User: A tryptophan sits among arginines in a helix of my target, a bacterial YgjP-like metallopeptidase domain-containing protein. What does a minibinder need at this site?

Target sequence: MLPFGRRALRRWFKKRAAEKIIPRAERFAQSLGVKYNQIQMTDSKFRWGSCSTKDNLNLNWRLIKAPVFVIDYIIVHELTHLIEGNHTPRFWNIVHAQVANMDKAKKWLKENGQLLLSDL

Starting binder: QDEDDEDDEYEVEGLLAAEKNGEYYLVFLAKNLSDPSVIKKNPAAVKFSKKDLKIIMKAFGLPLIKIKN

The two are predicted to dock like this:
């Protein structure tokens, strides 16, 4: 039997994270000239984000724990899949044009990302 | 099969970080969506490590209170 409150609290976390993350994603989508179907906040223990074949952006609520330049990198990475499906040189050029600190963000995630994904 | 959706009937409000006896928690009110006069207070506080609670506090702007026995 699961104790009361855990799923309600998870919904609260996702809702509050969405309030901070979705407006940023909308601004980047406008800058890139792309349209996504919807943004869904997730709580995956293995993945910061994904872009589905239905153009849904899945963004981990735990992103709110990271610095803004890391948040922006993940958003733009997933939005860029709407333009270029594979991690080609074109894909990375698009991401880098939107997020100048791309390499710093990738390093930060390598060094810190697993710790933030491994918890609640 | 005890996967009751009771949590789905409630919305969390009044979320705070709390410390009691060296342990760290999130505490909250939960109001019933169908009948707002039905309130659960701290019905199952979620325990956190000190480090993770501090990160959550900063991310969401939550104050910390100390609870005495």
């Amino acid at each position: 039997m699961l104790p009361f409150g855990r799923r309600a609290l998870r919904r609260w976390f996702k809702k509050r994270a969405a309030e901070k993350i979705i407006p940023r994603a909308e601004r980047f989508a406008q800058s890139l000239g792309v349209k996504y179907n919807q943004i869904q906040m997730t709580d995956s223990k293995f993945r910061w984000g994904s872009c589905s074949t239905k153009d849904n952006l899945n963004l981990n609520w735990r992103l709110i724990k990271a610095p803004v330049f890391v948040i922006d990198y993940i958003i733009v990475h997933e939005l860029t899949h709407l333009i270029e499906g594979n991690h080609t040189p074109r894909f990375w050029n698009i991401v880098h044009a939107q997020v100048a600190n791309m390499d710093k963000a990738k390093k930060w995630l390598k060094e810190n990302g697993q710790l933030l994904l491994s918890d609640l | 099969q005890d996967e009751d959706d009771e949590d789905d009937e409630y919305e969390v409000e009044g979320l705070l970080a709390a410390e009691k006896n060296g342990e760290y928690y999130l505490v909250f009110l939960a109001k019933n969506l169908s009948d707002p006069s039905v309130i659960k207070k701290n019905p199952a506080a979620v325990k956190f490590s000190k480090k993770d609670l501090k990160i959550i506090m900063k991310a969401f702007g939550l104050p910390l209170i100390k609870i005495k026995n």

Advisor: We can compare each design with the baseline, meaning the best design so far. Every structure, and every gain, loss or unchanged result, is a computed estimate rather than a measurement.

User: What happens with binder Pro43 to Val and Ile55 to Glu?

Advisor: The design ranks far lower. In the starting binder, loop residue Pro43 rests on target Phe4, and helical Ile55 lies against target Lys65. Glutamate could in principle pair with that lysine, but no reliable binding arrangement emerges, and neither substitution can be blamed alone.

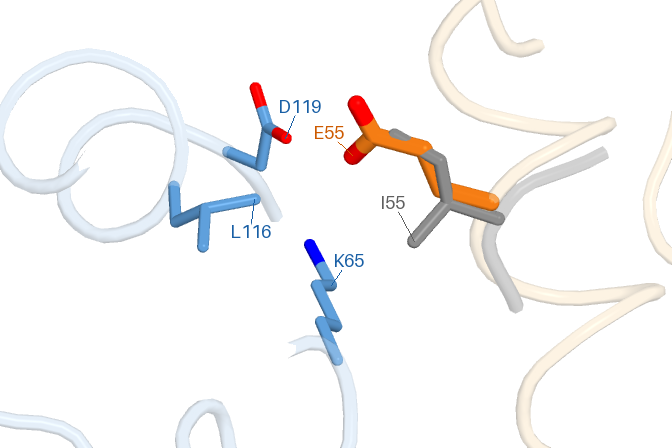
Ile55 to Glu near target Lys65, Leu116 and Asp119, with the old side chain gray, the new one orange and target residues blue. The close-ups each come from a single predicted structure, whose polar contacts are dashed; the description keeps to bonds found in a majority of the models.

User: And Phe28 to Asn?

Advisor: It is predicted to bind worse. On the binder's third strand, Phe28 covers target Gly5, whereas asparagine meets Phe4. Binder Asp7 also loses hydrogen bonds to the backbone of target Arg6 and Arg7. A broad ring may cover glycine's exposed backbone better than a small amide does.

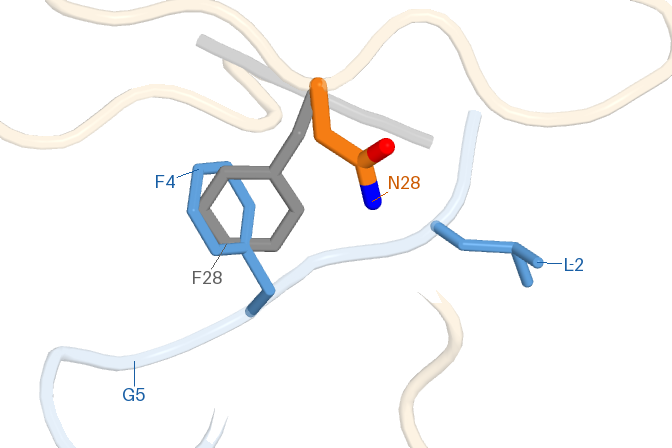
Phe28 to Asn beside target Leu2, Phe4 and Gly5.

User: What about Tyr10 to Asp with Val12 to Ile?

Advisor: By the model, binding becomes much less likely. On the baseline's first strand, Tyr10 touches target Phe4 and hydrogen-bonds through its backbone to Arg11, while Val12 nestles against Ala8, Leu9 and Trp12. The new design cannot be placed confidently, perhaps through lost aromatic contact or crowding by isoleucine.

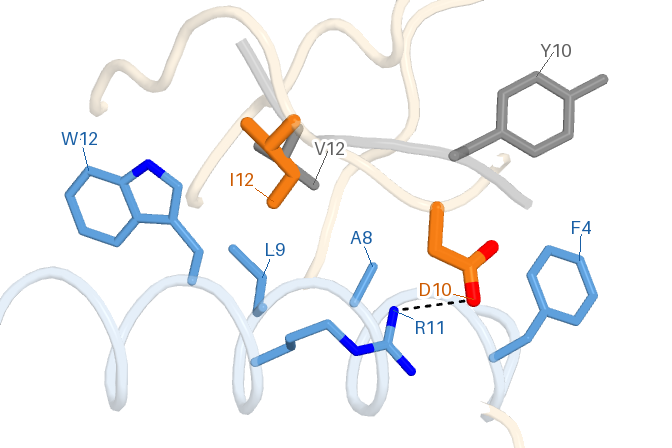
Tyr10 to Asp and Val12 to Ile with target Phe4, Ala8, Leu9, Arg11 and Trp12.

User: Asp7 to Glu with Phe60 to Leu?

Advisor: The modelled interface deteriorates sharply, leaving no dependable arrangement. Binder Asp7 originally hydrogen-bonds to the target backbone from Gly5 to Arg7, and helical Phe60 fits among target Trp12, Phe13, Arg16, Trp61 and Ile64. A longer acid might misalign those bonds, and leucine might underfill the aromatic pocket.

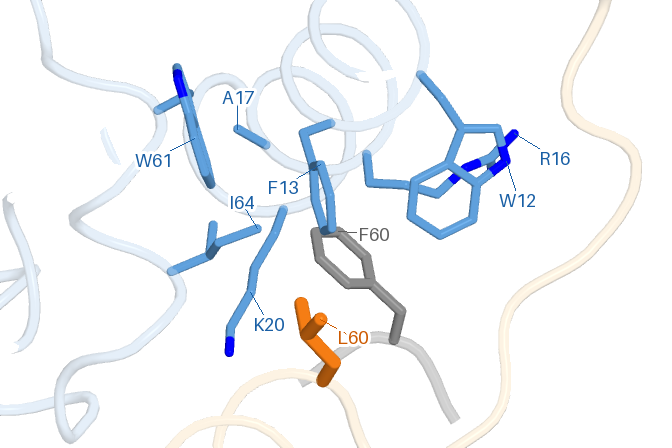
Phe60 to Leu among target Trp12, Phe13, Arg16, Trp61 and Ile64.

User: How does Ala45 to Trp fare?

Advisor: It is expected to enhance affinity, and this design becomes the baseline. Neither side chain, on the fourth strand, steadily contacts the target. Elsewhere, binder Phe28 gains target Ala8 and binder Val46 gains Gly5 and Arg6, while the acidic loop loses some contacts. The benefit seems indirect, and its cause is unclear.

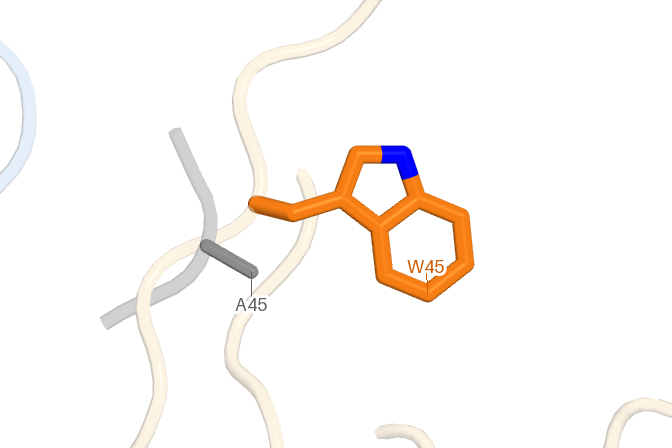
Ala45 to Trp, with no target residue near enough to draw.

User: Val12 to Ser with Phe28 to Asp?

Advisor: Predicted binding is far worse. In the baseline, these strand residues together cover target Gly5, Ala8, Leu9 and Trp12. The new design finds no convincing placement, plausibly because a hydroxyl and a charge are costly to bury against that largely nonpolar surface.

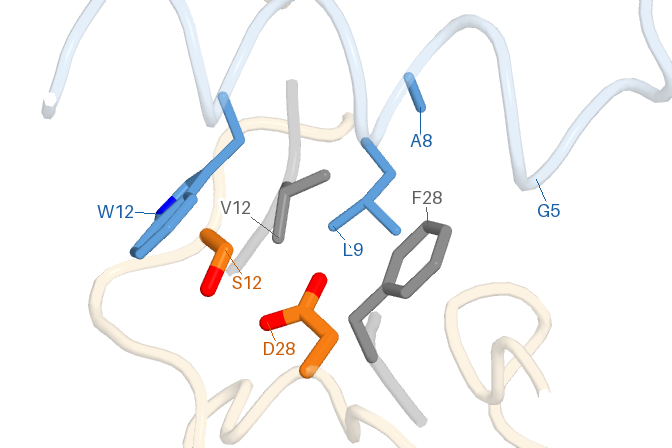
Val12 to Ser and Phe28 to Asp with target Gly5, Ala8, Leu9 and Trp12.

User: What do Leu15 to Ser and Leu26 to Val do?

Advisor: The design ranks lower. Binder Leu15, in a loop, contacts target Leu9 and Trp12, but serine only grazes Trp12. On the third strand, valine keeps Leu26's contact with target Leu9 but misses Phe13. Both side chains shrink, probably leaving this hydrophobic face less covered.

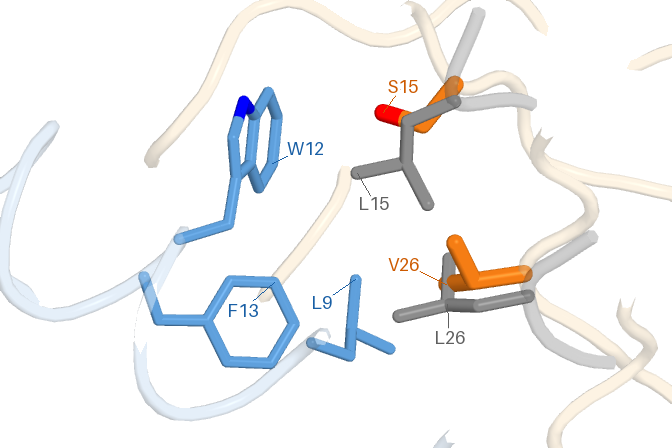
Leu15 to Ser and Leu26 to Val with target Leu9, Trp12 and Phe13.

User: Ala30 to Val with Phe48 to His?

Advisor: Together they are expected to reduce affinity greatly. Strand position 30 still touches target Phe4. Binder Phe48 reaches from a loop to target Arg6, Leu9 and Leu120, but histidine keeps only Leu120, and the binder shifts. The more polar ring may suit those leucines poorly, though valine's bulk could also matter.

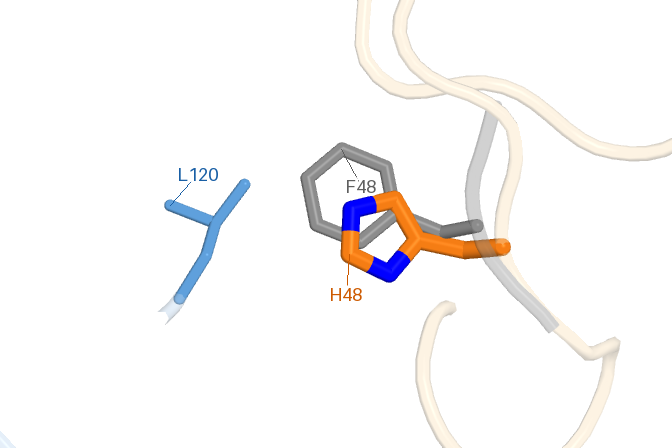
Phe48 to His near target Leu120, with the old binder overlaid on the new pose.

User: Tyr10 to Ala with Leu33 to Tyr?

Advisor: This design is much less likely to bind, by the model. Baseline Tyr10 lies against target Phe4, and loop residue Leu33 against target Arg11. Removing one ring and adding another could disturb both contacts, but there is no trustworthy new arrangement to inspect.

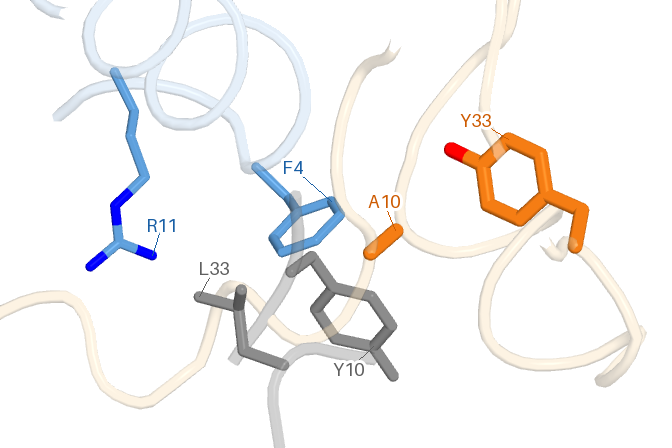
Tyr10 to Ala and Leu33 to Tyr with target Phe4 and Arg11.

User: And Val46 to Trp with Phe48 to Ile?

Advisor: The ranking is about level, so the baseline stays. On the fourth strand, tryptophan keeps valine's contacts with target Gly5, Arg6 and Leu9, adds Pro3 and hydrogen-bonds to Phe4's backbone. Binder Ile48 retains target Leu120 but loses Arg6 and Leu9. Gains and losses may cancel.

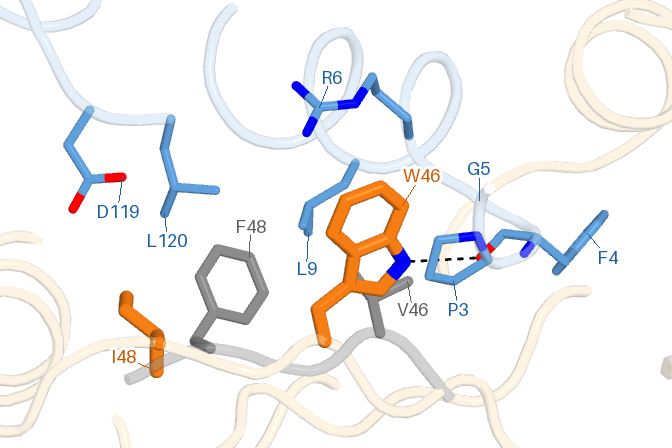
Val46 to Trp and Phe48 to Ile with target Pro3, Phe4, Gly5, Arg6, Leu9 and Leu120.

User: What about Asp8 to Glu?

Advisor: Predicted binding is essentially unchanged, and the substitution is not kept. Binder Asp8 forms a salt bridge with target Arg11, while glutamate merely brushes Arg7. That suggests this loop's salt bridge contributes little.

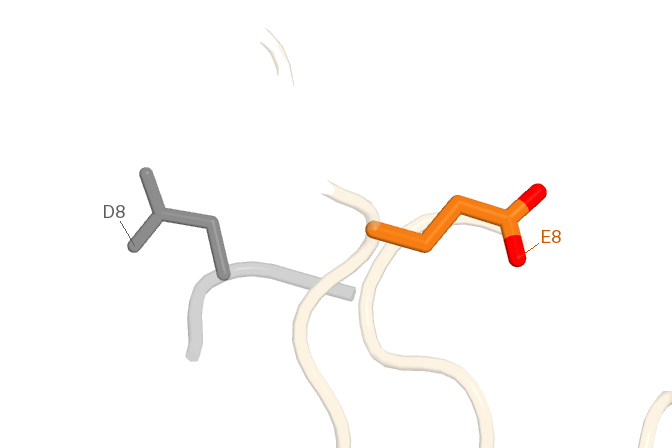
Asp8 to Glu, with the old binder overlaid on the new pose and no target residue near enough to draw.

User: Lys40 to Val?

Advisor: The modelled interface deteriorates severely. Both residues touch target Phe4 from a binder loop. Elsewhere, binder Phe28 loses target Ala8, Val46 loses target Gly5, and Lys47 loses its backbone hydrogen bond to target Arg6. Branched valine might reshape the loop, but the local contact does not explain the drop.

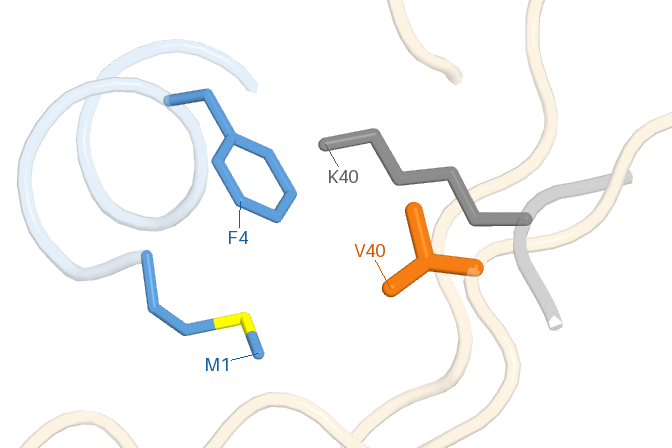
Lys40 to Val beside target Met1 and Phe4.

User: Leu26 to Val with Ala59 to His?

Advisor: That ranks far lower. Binder Val26 again misses target Phe13. Helical Ala59 touches target Ile64 and hydrogen-bonds through its backbone to Lys20; histidine touches both but loses the bond. Despite new contacts elsewhere, shortening one side chain and enlarging the other may spoil the fit.

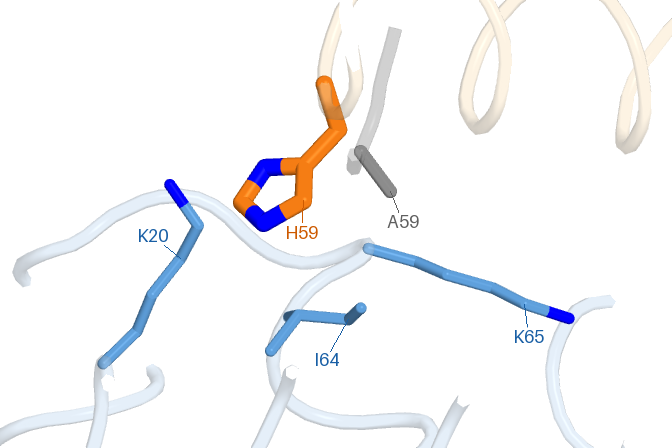
Ala59 to His with target Lys20, Ile64 and Lys65.

User: How about Phe28 to Met with Phe60 to Trp?

Advisor: Expected affinity falls steeply, and no credible placement emerges. Baseline Phe28 covers target Gly5, Ala8 and Leu9, while Phe60 occupies the pocket by target Trp12 and Phe13. Both replacements are hydrophobic, so shape probably matters at one position or both.

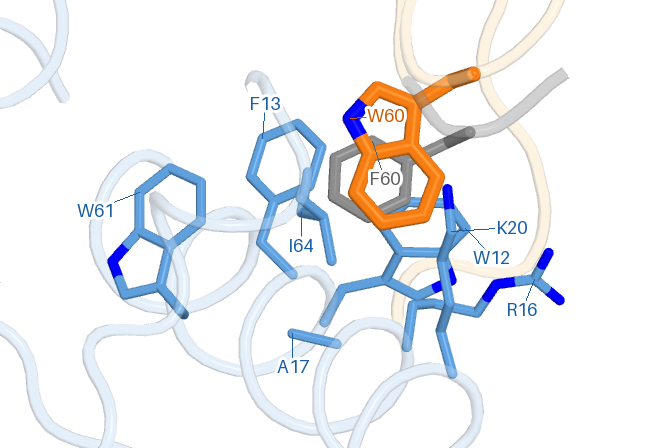
Phe60 to Trp among target Trp12, Phe13, Arg16, Trp61 and Ile64.

User: Val38 to Phe with Asp52 to Leu?

Advisor: The modelled interface improves, and both substitutions join the baseline. Loop residue Val38 has no steady partner, whereas phenylalanine reaches target Phe4. Helical Asp52 only skims target Asp119, while leucine rests against it and Leu115. The binder shifts, its Lys51 hydrogen-bonding to target Asn112 and its Ile55 meeting Trp108. Added nonpolar contact and relief of like-charge repulsion may both help.

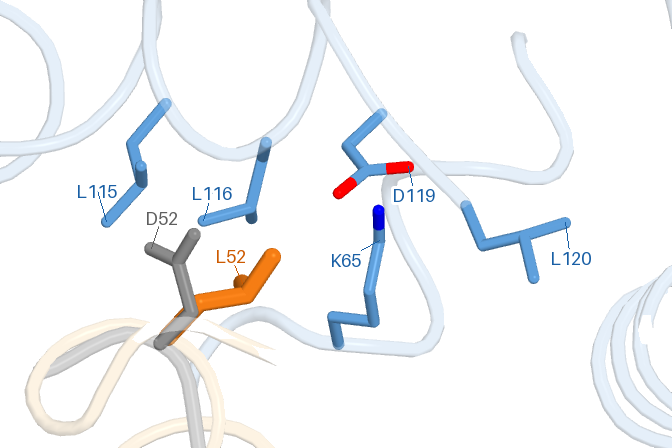
Asp52 to Leu near target Leu115, Leu116 and Asp119, with the old binder overlaid on the new pose.

User: Asp2 to Thr with Ala30 to Gln?

Advisor: This design is predicted to bind better and becomes the baseline. Binder position 2 has no steady contact either way. Ala30 touches target Phe4, whereas glutamine only grazes Gly5 and Ala8. Binder Val12 gains target Leu9 as some other contacts lapse, which does not clearly explain the improvement.

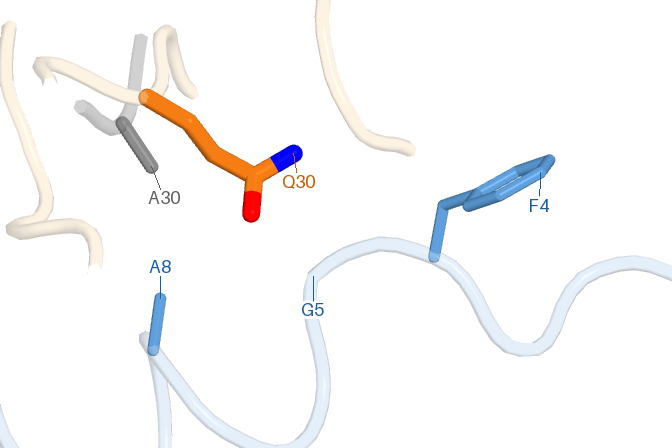
Ala30 to Gln with target Phe4, Gly5 and Ala8.

User: Which design is best overall?

Advisor: The one combining Ala45 to Trp, Val38 to Phe, Asp52 to Leu, Asp2 to Thr and Ala30 to Gln. It ranks far above the start, with a confidently predicted interface.

Its sequence: QTEDDEDDEYEVEGLLAAEKNGEYYLVFLQKNLSDPSFIKKNPAWVKFSKKLLKIIMKAFGLPLIKIKN

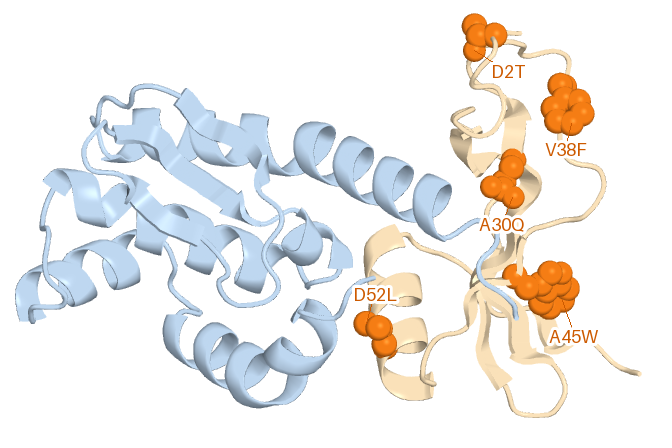
The final complex, with the target pale blue, the binder pale orange and substituted side chains as orange spheres.

User: So what does this target want from a binder?

Advisor: The predictions favor well-fitted nonpolar coverage of target Leu9, Trp12 and Phe13. The binder supplies it through aliphatic Val12, Leu15, Leu26 and Val46, and phenylalanines at 28, 48 and 60. They also favor a helix whose Leu52 and Ile55 cover target Trp108, Leu115 and Leu116, with Lys51 hydrogen-bonding to Asn112. Binder Trp45 and Lys40 are favored too, although neither steadily contacts the target in the final model.

Designs rank lower when they make that nonpolar surface smaller and more polar, or replace binder Tyr10 or Phe60, so avoid such changes, remembering that most of this evidence comes from paired substitutions. There appears to be more freedom at binder Asp8, and at positions 46 and 48 when they change together and stay hydrophobic.